Tuning a minibinder against an actinomycete acyl dehydratase

The starting design is a 74-residue minibinder that lays a strand, a loop and two helices against its target, an acyl dehydratase from Actinomycetes. All structures and binding effects here come from computation, not measurement.

Target sequence: MLSAAALAELPGTTIPGGRWSLRPHENWLAADALYATPSGTPHPVLAFVGAQRGLGVSVAGLFALFGTAMAEGPLLTDCELDLPGELRVGVEYAVSGEVLAAERKTGRRLGTFDLVTARFSITVADTGELVAAVTNTYALRRQA

Starting binder sequence: HRTYRYKPGIPVSPFSEDVDDEEAAARLGILFMAAELANSDDPAEREVVEKLSAATTLDEVRKYARELRELRSR

Computed backbone of the complex, before any changes:
Amino acid sequence: MLSAAALAELPGTTIPGGRWSLRPHENWLAADALYATPSGTPHPVLAFVGAQRGLGVSVAGLFALFGTAMAEGPLLTDCELDLPGELRVGVEYAVSGEVLAAERKTGRRLGTFDLVTARFSITVADTGELVAAVTNTYALRRQA
Amino acid sequence: HRTYRYKPGIPVSPFSEDVDDEEAAARLGILFMAAELANSDDPAEREVVEKLSAATTLDEVRKYARELRELRSR
Repeated sequence: MLSAAALAELPGTTIPGGRWSLRPHENWLAADALYATPSGTPHPVLAFVGAQRGLGVSVAGLFALFGTAMAEGPLLTDCELDLPGELRVGVEYAVSGEVLAAERKTGRRLGTFDLVTARFSITVADTGELVAAVTNTYALRRQA
Repeated sequence: HRTYRYKPGIPVSPFSEDVDDEEAAARLGILFMAAELANSDDPAEREVVEKLSAATTLDEVRKYARELRELRSR
């Protein structure tokens, strides 16, 4: 379990970034799951996929930065998608991430847990145009 | 400029690079449908959201997403 001091140092830290491109089959799978017709304007939920898959760390690596093993069962409790632009199939994106907030809580059912909020920005690699910002809040179980 | 908010309460593991793309797509459908219905005044749409939020299979997600789409095209 991270100390309270280590948790308090998380806000403002950079999450390793990377590159991502939306592939045609990913677009098709998301549309099919939603019974939508695949189109030239991909479904907004694919911003969440891009933010997650475009990082410079694995999912396990991400939660290791927060002091959490995947076996401890980290949860996605909140997800906000802001889309000032539109995702397009085949465009190369850059993904970057930052921790916005970290807070230790005590709940009746969960006991001690941490809430960590991270924001991931998706920009067109060639131009820097912001296409999407994904803000996720994770609940991290902390064994006493 | 569009904003969507979800409160999924789901494990993060379905979004790891090791998870089947169809399972990942099912989880994405749940997230998006919840966001769409945050803005609905229609009780019928809200009922479909509750069913979609309880969905545990890709077939259920597809079924309830189709029902929502049909309601919104009325």

The binder's opening strand pairs with the target's strand from Cys79 to Leu83, and the loop after it sets Val12 among hydrophobic side chains. The binder's first helix lies across the target's Leu29, Val45, Phe48 and Val49, while its third reaches the target's Tyr35. Each trial edits the incumbent, the best binder so far.

The first trial changes alanine 25 to isoleucine, leucine 28 to isoleucine, alanine 65 to glycine and arginine 69 to histidine. In the first helix, Ala25 touches the target's Leu29, and Leu28 its Val45, Phe48 and Val49. In the third, Ala65 grazes the target's Ala33 and Tyr35, and Arg69 rests on Tyr35 and hydrogen-bonds to its backbone. Could these edits boost binding?

Yes, they are predicted to, and all are carried forward. Ile25 adds the target's Glu26 and Ala30, though Ile28 gives up Val45 and His69 loses the hydrogen bond. Fuller packing at 25 may outweigh those losses, but no single edit can be credited.

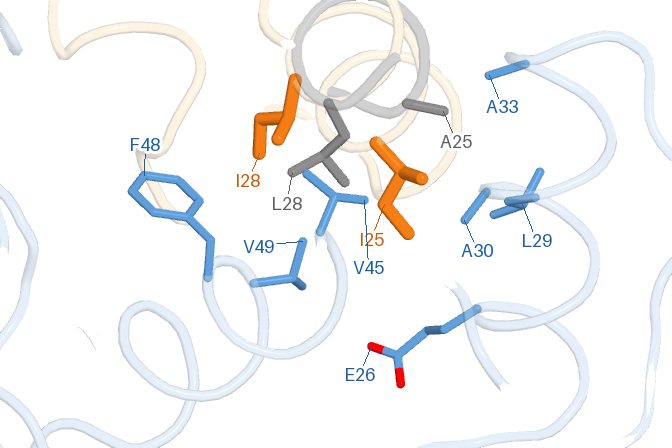
Alanine 25 to isoleucine and leucine 28 to isoleucine near the target's Leu29, Phe48 and Val49, with old side chains gray, new ones orange and target residues blue. Only one of the repeated predictions is pictured each time, with dashes for its possible hydrogen bonds; the description keeps to bonds found in a majority of the models.

Next come tyrosine 4 to arginine and glutamate 17 to glutamine. On the strand, Tyr4 lies against the target's Pro44, Leu81 and Leu83. In the loop, Glu17 touches the target's Ser58 and hydrogen-bonds to its Val59 backbone. Does this variant show enhanced affinity?

No, predicted affinity is diminished. Gln17 adds a bond to the target's Gln52 backbone, but Arg4 no longer packs against either leucine. A charged chain probably covers this greasy patch less well than a ring.

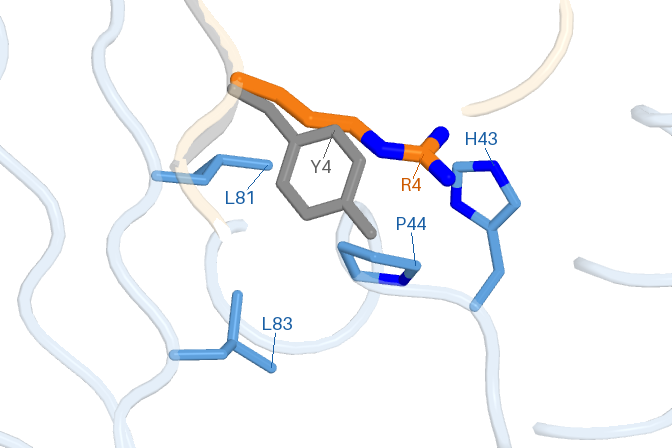
Tyrosine 4 to arginine beside the target's Pro44, Leu81 and Leu83.

Glu22, in the first helix, leans on the target's Leu29. If we change glutamate 22 to aspartate, do we lose affinity?

Yes, modelled affinity falls. Asp22 still touches Leu29 and even hydrogen-bonds to the target's His25, so the contacts do not explain the loss.

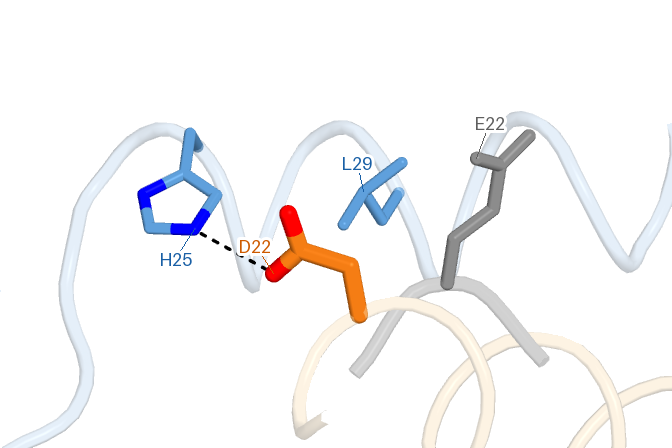
Glutamate 22 to aspartate beside the target's His25 and Leu29.

Now take threonine 3 to asparagine, valine 12 to tyrosine, phenylalanine 15 to leucine and serine 16 to leucine. Thr3 meets the target's Glu80 and Asp82. In the loop, Val12 nestles among the target's Phe63, Met70, Pro74, Leu75 and Tyr138, Phe15 touches its Phe48, Gln52 and Leu76, and Ser16 brushes its Val59. Does this set improve, impair or maintain binding?

It is expected to impair binding severely, and the binder can no longer be placed reliably. Tyrosine may overfill valine's pocket, though the other edits could contribute.

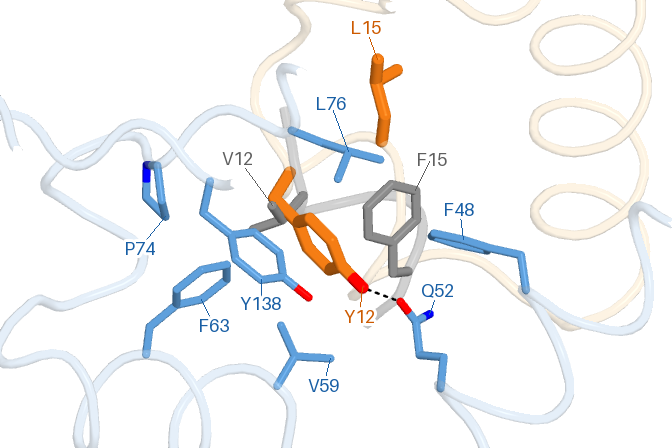
Valine 12 to tyrosine and phenylalanine 15 to leucine near the target's Phe48, Phe63 and Tyr138.

Ile28 sits against the target's Phe48 and Val49. Imagine a binder that differs from the incumbent only by isoleucine 28 to tryptophan. How would its affinity compare?

It is predicted to be far lower, with no trustworthy bound arrangement. Tryptophan is hydrophobic too, but the space between the helices probably suits only a compact side chain.

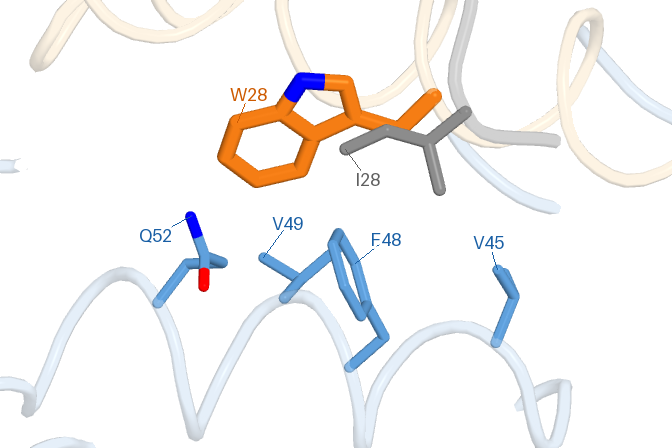
Isoleucine 28 to tryptophan near the target's Val45, Phe48, Val49 and Gln52.

Consider proline 8 to leucine with alanine 24 to glutamine. Pro8, just past the strand, touches the target's Leu76 and Asp78, while Ala24 in the first helix scarcely reaches its Arg53. Would this be a stronger or weaker candidate?

It is predicted to be much stronger, and becomes the incumbent. Leu8 packs against the target's Leu76 and Thr77 and forms a backbone hydrogen bond with Thr77, while Gln24 hydrogen-bonds to Arg53. Unlike proline, leucine has a backbone NH to donate, which may extend the strand pairing. Either edit, or both, could supply the gain.

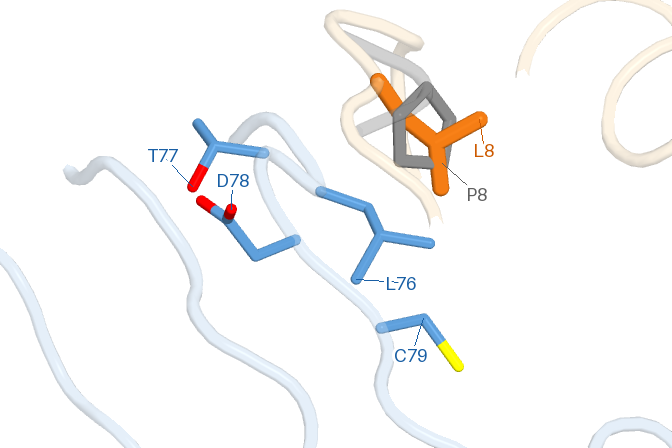
Proline 8 to leucine beside the target's Leu76, Thr77 and Asp78.

The next trial changes aspartate 21 to methionine, glutamate 22 to arginine, glutamine 24 to asparagine and isoleucine 28 to aspartate. Asp21 forms a salt bridge with the target's Arg53 and a hydrogen bond with its His25, close to its like-charged Glu26. Glu22 touches the target's Leu29, Gln24 its Arg53, and Ile28 its Phe48 and Val49. Could these helix edits boost binding?

No, they likely reduce it sharply, and modelling finds no dependable complex. Removing Arg53's acidic partner and putting a charge on a hydrophobic patch are both plausible causes.

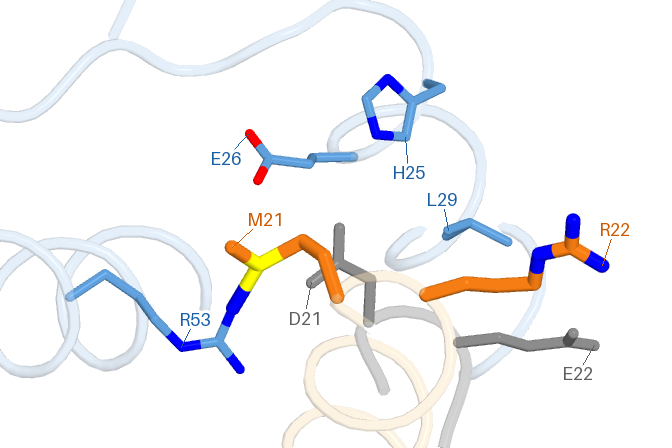
Aspartate 21 to methionine and glutamate 22 to arginine near the target's His25, Glu26, Leu29 and Arg53.

Another variant pairs aspartate 21 to proline with lysine 63 to alanine. Asp21 engages the target's His25 and Arg53, whereas Lys63, in the third helix, has no lasting target contact. Does it show enhanced affinity?

No, computed affinity is greatly diminished. Pro21 retains only a backbone hydrogen bond to Arg53, and the binder's Phe32 parts from the target's Leu76. The lost salt bridge is a likely cause, though Ala63 could affect the binder's own fold.

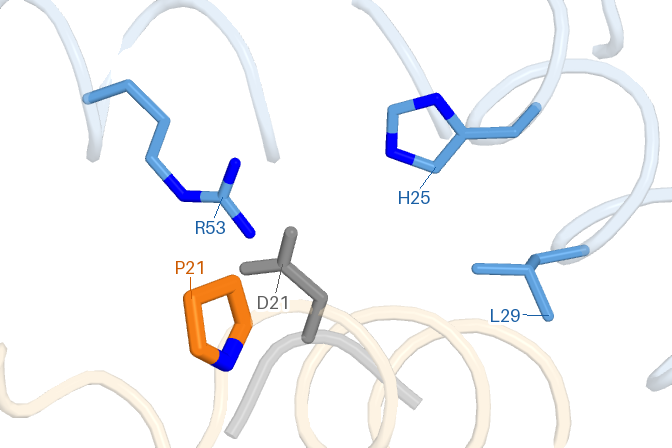
Aspartate 21 to proline near the target's His25, Leu29 and Arg53.

Glu22 rests on the target's Leu29, and Gly29, further along the same binder helix, skims the target's Leu34 and Val45. If we make glutamate 22 to aspartate and glycine 29 to alanine, do we lose affinity?

Yes, predicted affinity falls. Ala29 packs against Leu34 and Asp22 bonds to the target's His25, but the binder's Asp21 loses both its His25 bond and its Arg53 salt bridge. That rearrangement may outweigh the added packing.

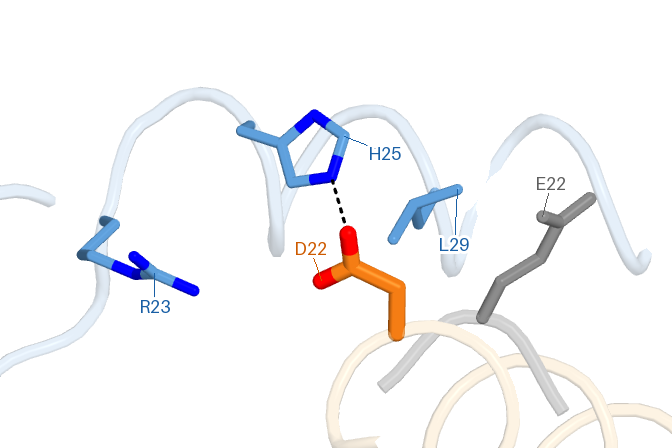
Glutamate 22 to aspartate near the target's Arg23, His25 and Leu29.

Now Glu22, still against the target's Leu29, is edited alone in this incumbent. Does glutamate 22 to aspartate improve, impair or maintain binding?

It likely impairs binding greatly. Asp22 bonds to the target's His25 but sits near its negative Glu26, and Asp21 again loses its salt bridge. The shorter chain may misplace the charge, although the earlier loss with this edit alone showed neither problem, so the explanation is incomplete.

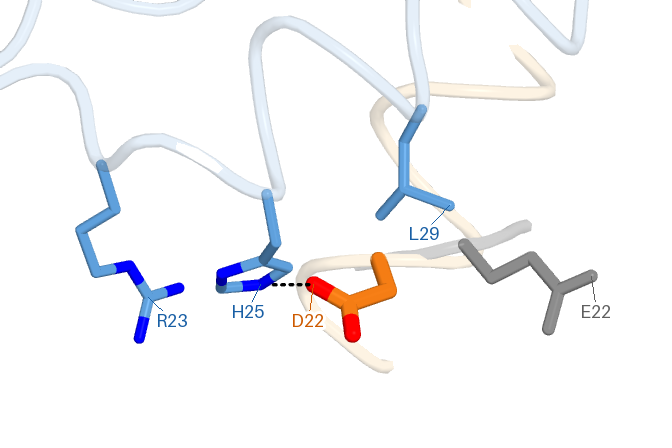
Glutamate 22 to aspartate, shown with the target's Arg23, His25 and Leu29.

Imagine changing only glycine 29 to alanine, where the binder's helix just grazes the target's Leu34 and Val45. How would affinity compare?

It is predicted to be higher, and the edit is kept. The new methyl group packs against Leu34, probably filling a small gap, and alanine also favors a helix more than glycine does. This suggests that Asp22 masked the benefit when the two came together.

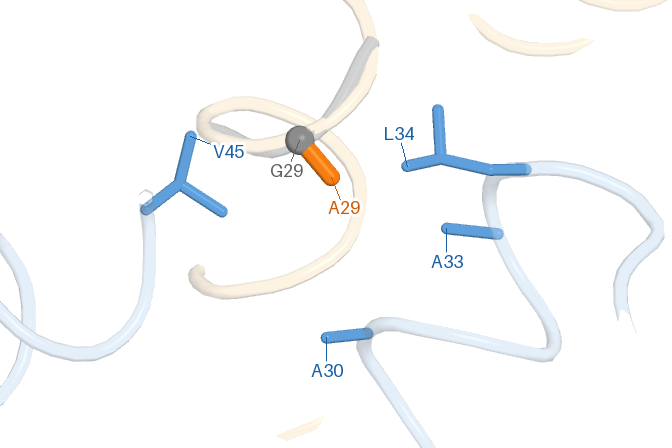
Glycine 29 to alanine near the target's Ala30, Ala33, Leu34 and Val45.

Take arginine 2 to lysine, glycine 9 to arginine, glutamate 22 to aspartate and isoleucine 25 to leucine. Arg2 and Gly9 make backbone hydrogen bonds with the target's Leu83 and Leu76, respectively. Glu22 touches the target's Leu29, and Ile25 its Glu26, Leu29, Ala30 and Val49. Would this candidate be stronger or weaker?

Much weaker, the modelling suggests. Lys2 keeps its bond and Leu25 adds the target's Leu46, but Arg9 loses its backbone bond, perhaps because the loop needs glycine's flexibility. Asp22 again lies near Glu26, and Asp21's salt bridge breaks, so several causes are possible.

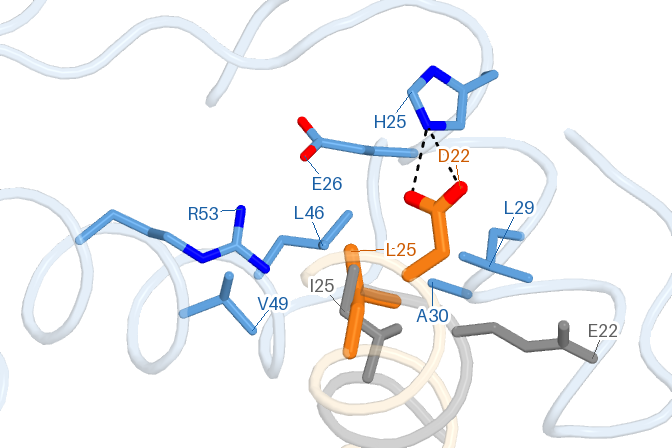
Isoleucine 25 to leucine and glutamate 22 to aspartate near the target's His25, Glu26, Leu29 and Leu46.

Ile28 still meets the target's Phe48 and Val49. Could isoleucine 28 to arginine boost binding?

No, it is expected to reduce binding drastically, leaving no convincing bound structure. Arginine is long and charged, and together with the tryptophan and aspartate variants it points to a site that wants modest size and no charge.

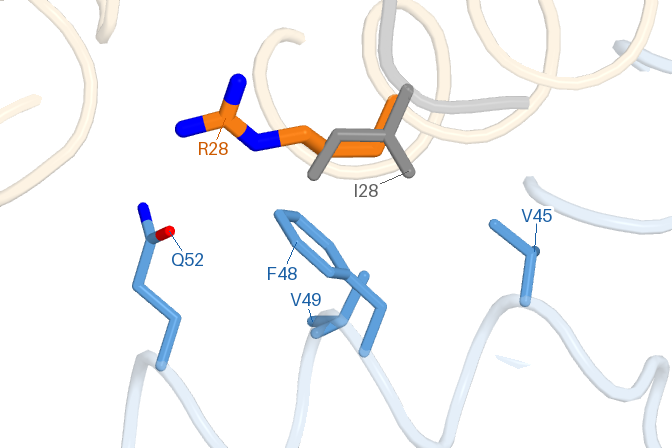
Isoleucine 28 to arginine near the target's Val45, Phe48, Val49 and Gln52.

Next are valine 12 to alanine, serine 13 to leucine, glutamate 17 to aspartate and phenylalanine 32 to lysine. Val12 fills its pocket by the target's Phe63 and Tyr138, Ser13 brushes its Met70, and Glu17 meets its Ser58 and Val59. Phe32, in the first helix, contacts the target's Val45, Phe48, Leu76 and Cys79. Does this variant show enhanced affinity?

No, predicted affinity is far lower, and the binder's placement becomes uncertain. Alanine may underfill the pocket and lysine may bury a charge, but neither effect is isolated.

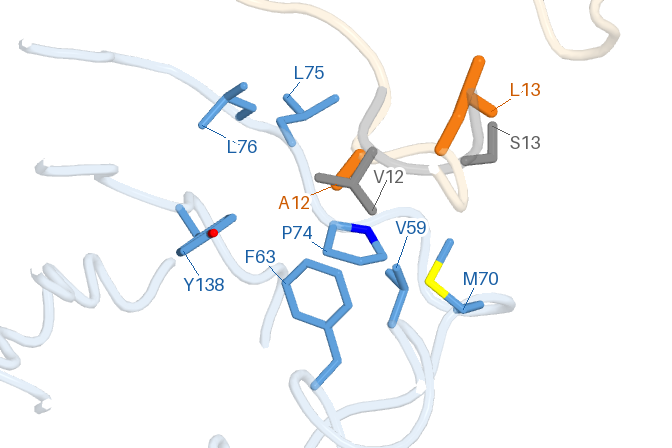
Valine 12 to alanine and serine 13 to leucine near the target's Phe63, Met70, Pro74 and Tyr138.

In the loop, Ile10 holds the target's Leu76 by packing and a backbone bond, while Asp21 pairs with the target's Arg53. If we make isoleucine 10 to valine and aspartate 21 to proline, do we lose affinity?

Yes, computed affinity falls steeply. Val10 keeps both interactions, but Pro21 cannot form the salt bridge, and the binder's Tyr6, Leu8 and Phe32 lose some packing on the target's strand. Two large losses with Pro21 make it the likelier cause.

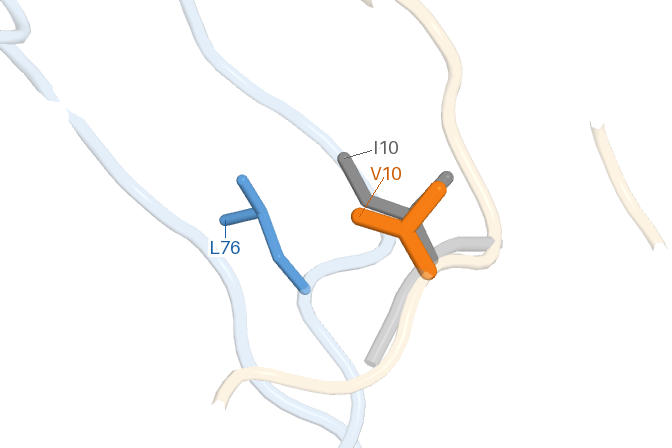
Isoleucine 10 to valine beside the target's Leu76.

Consider tyrosine 6 to phenylalanine, phenylalanine 32 to asparagine, methionine 33 to leucine and arginine 66 to glutamine. Tyr6 lies on the target's Cys79 and Leu81, Phe32 on its Val45, Phe48, Leu76 and Cys79, Met33 on its Leu34, and Arg66 on its Tyr35. Does this set improve, impair or maintain binding?

It is predicted to impair binding greatly. Phe6, Leu33 and Gln66 preserve their contacts, but Asn32 retains only Val45. A small polar group probably cannot replace a ring that spans the target's helix and strand.

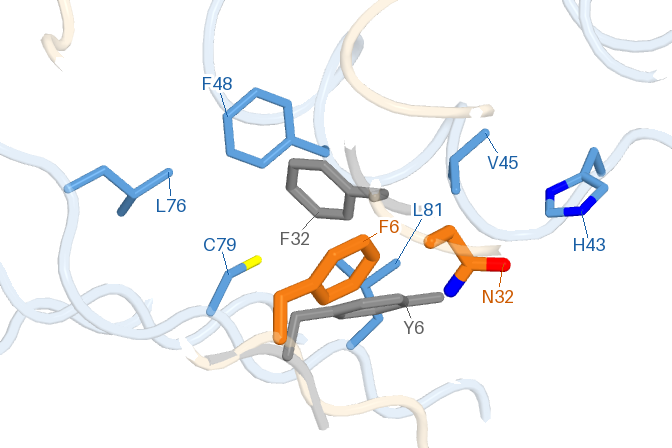
Tyrosine 6 to phenylalanine and phenylalanine 32 to asparagine near the target's Val45, Phe48, Leu76, Cys79 and Leu81.

The best design overall is the incumbent from the eleventh trial, carrying Leu8, Gln24, Ile25, Ile28, Ala29, Gly65 and His69. It is predicted to bind far better than the start, with a confidently modelled interface.

Final binder sequence: HRTYRYKLGIPVSPFSEDVDDEEQIARIAILFMAAELANSDDPAEREVVEKLSAATTLDEVRKYGRELHELRSR

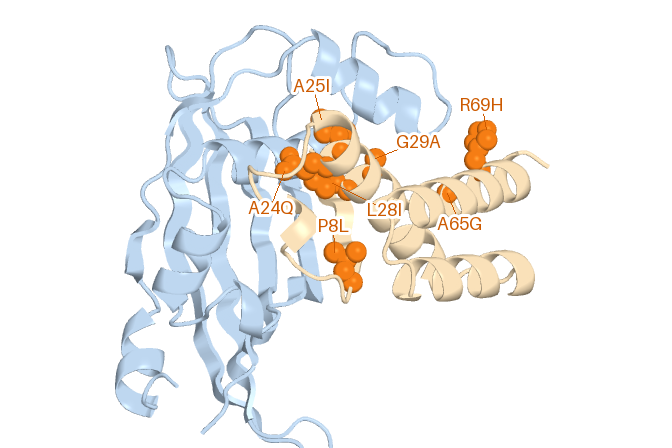
The whole final complex, with the target pale blue, the binder pale orange and side chains that differ from the start as orange spheres.

Against this target, the predictions favor a binder whose backbone pairs along the target's Leu76 to Leu83, with leucine at binder position 8 and glycine at 9. They favor hydrophobic side chains fitted to their sites: aromatic rings at 4 and 32, valine at 12, compact aliphatic chains at 25 and 28, and alanine at 29. At the polar edge, they favor Asp21 and Gln24 facing the target's Arg53, with glutamate at 22.

The clearest things to avoid, each tested alone, are aspartate at 22 and tryptophan or arginine at 28. Combined edits also argue, less directly, against proline at 21, resizing Val12, and charged or small polar replacements for the rings at 4 and 32.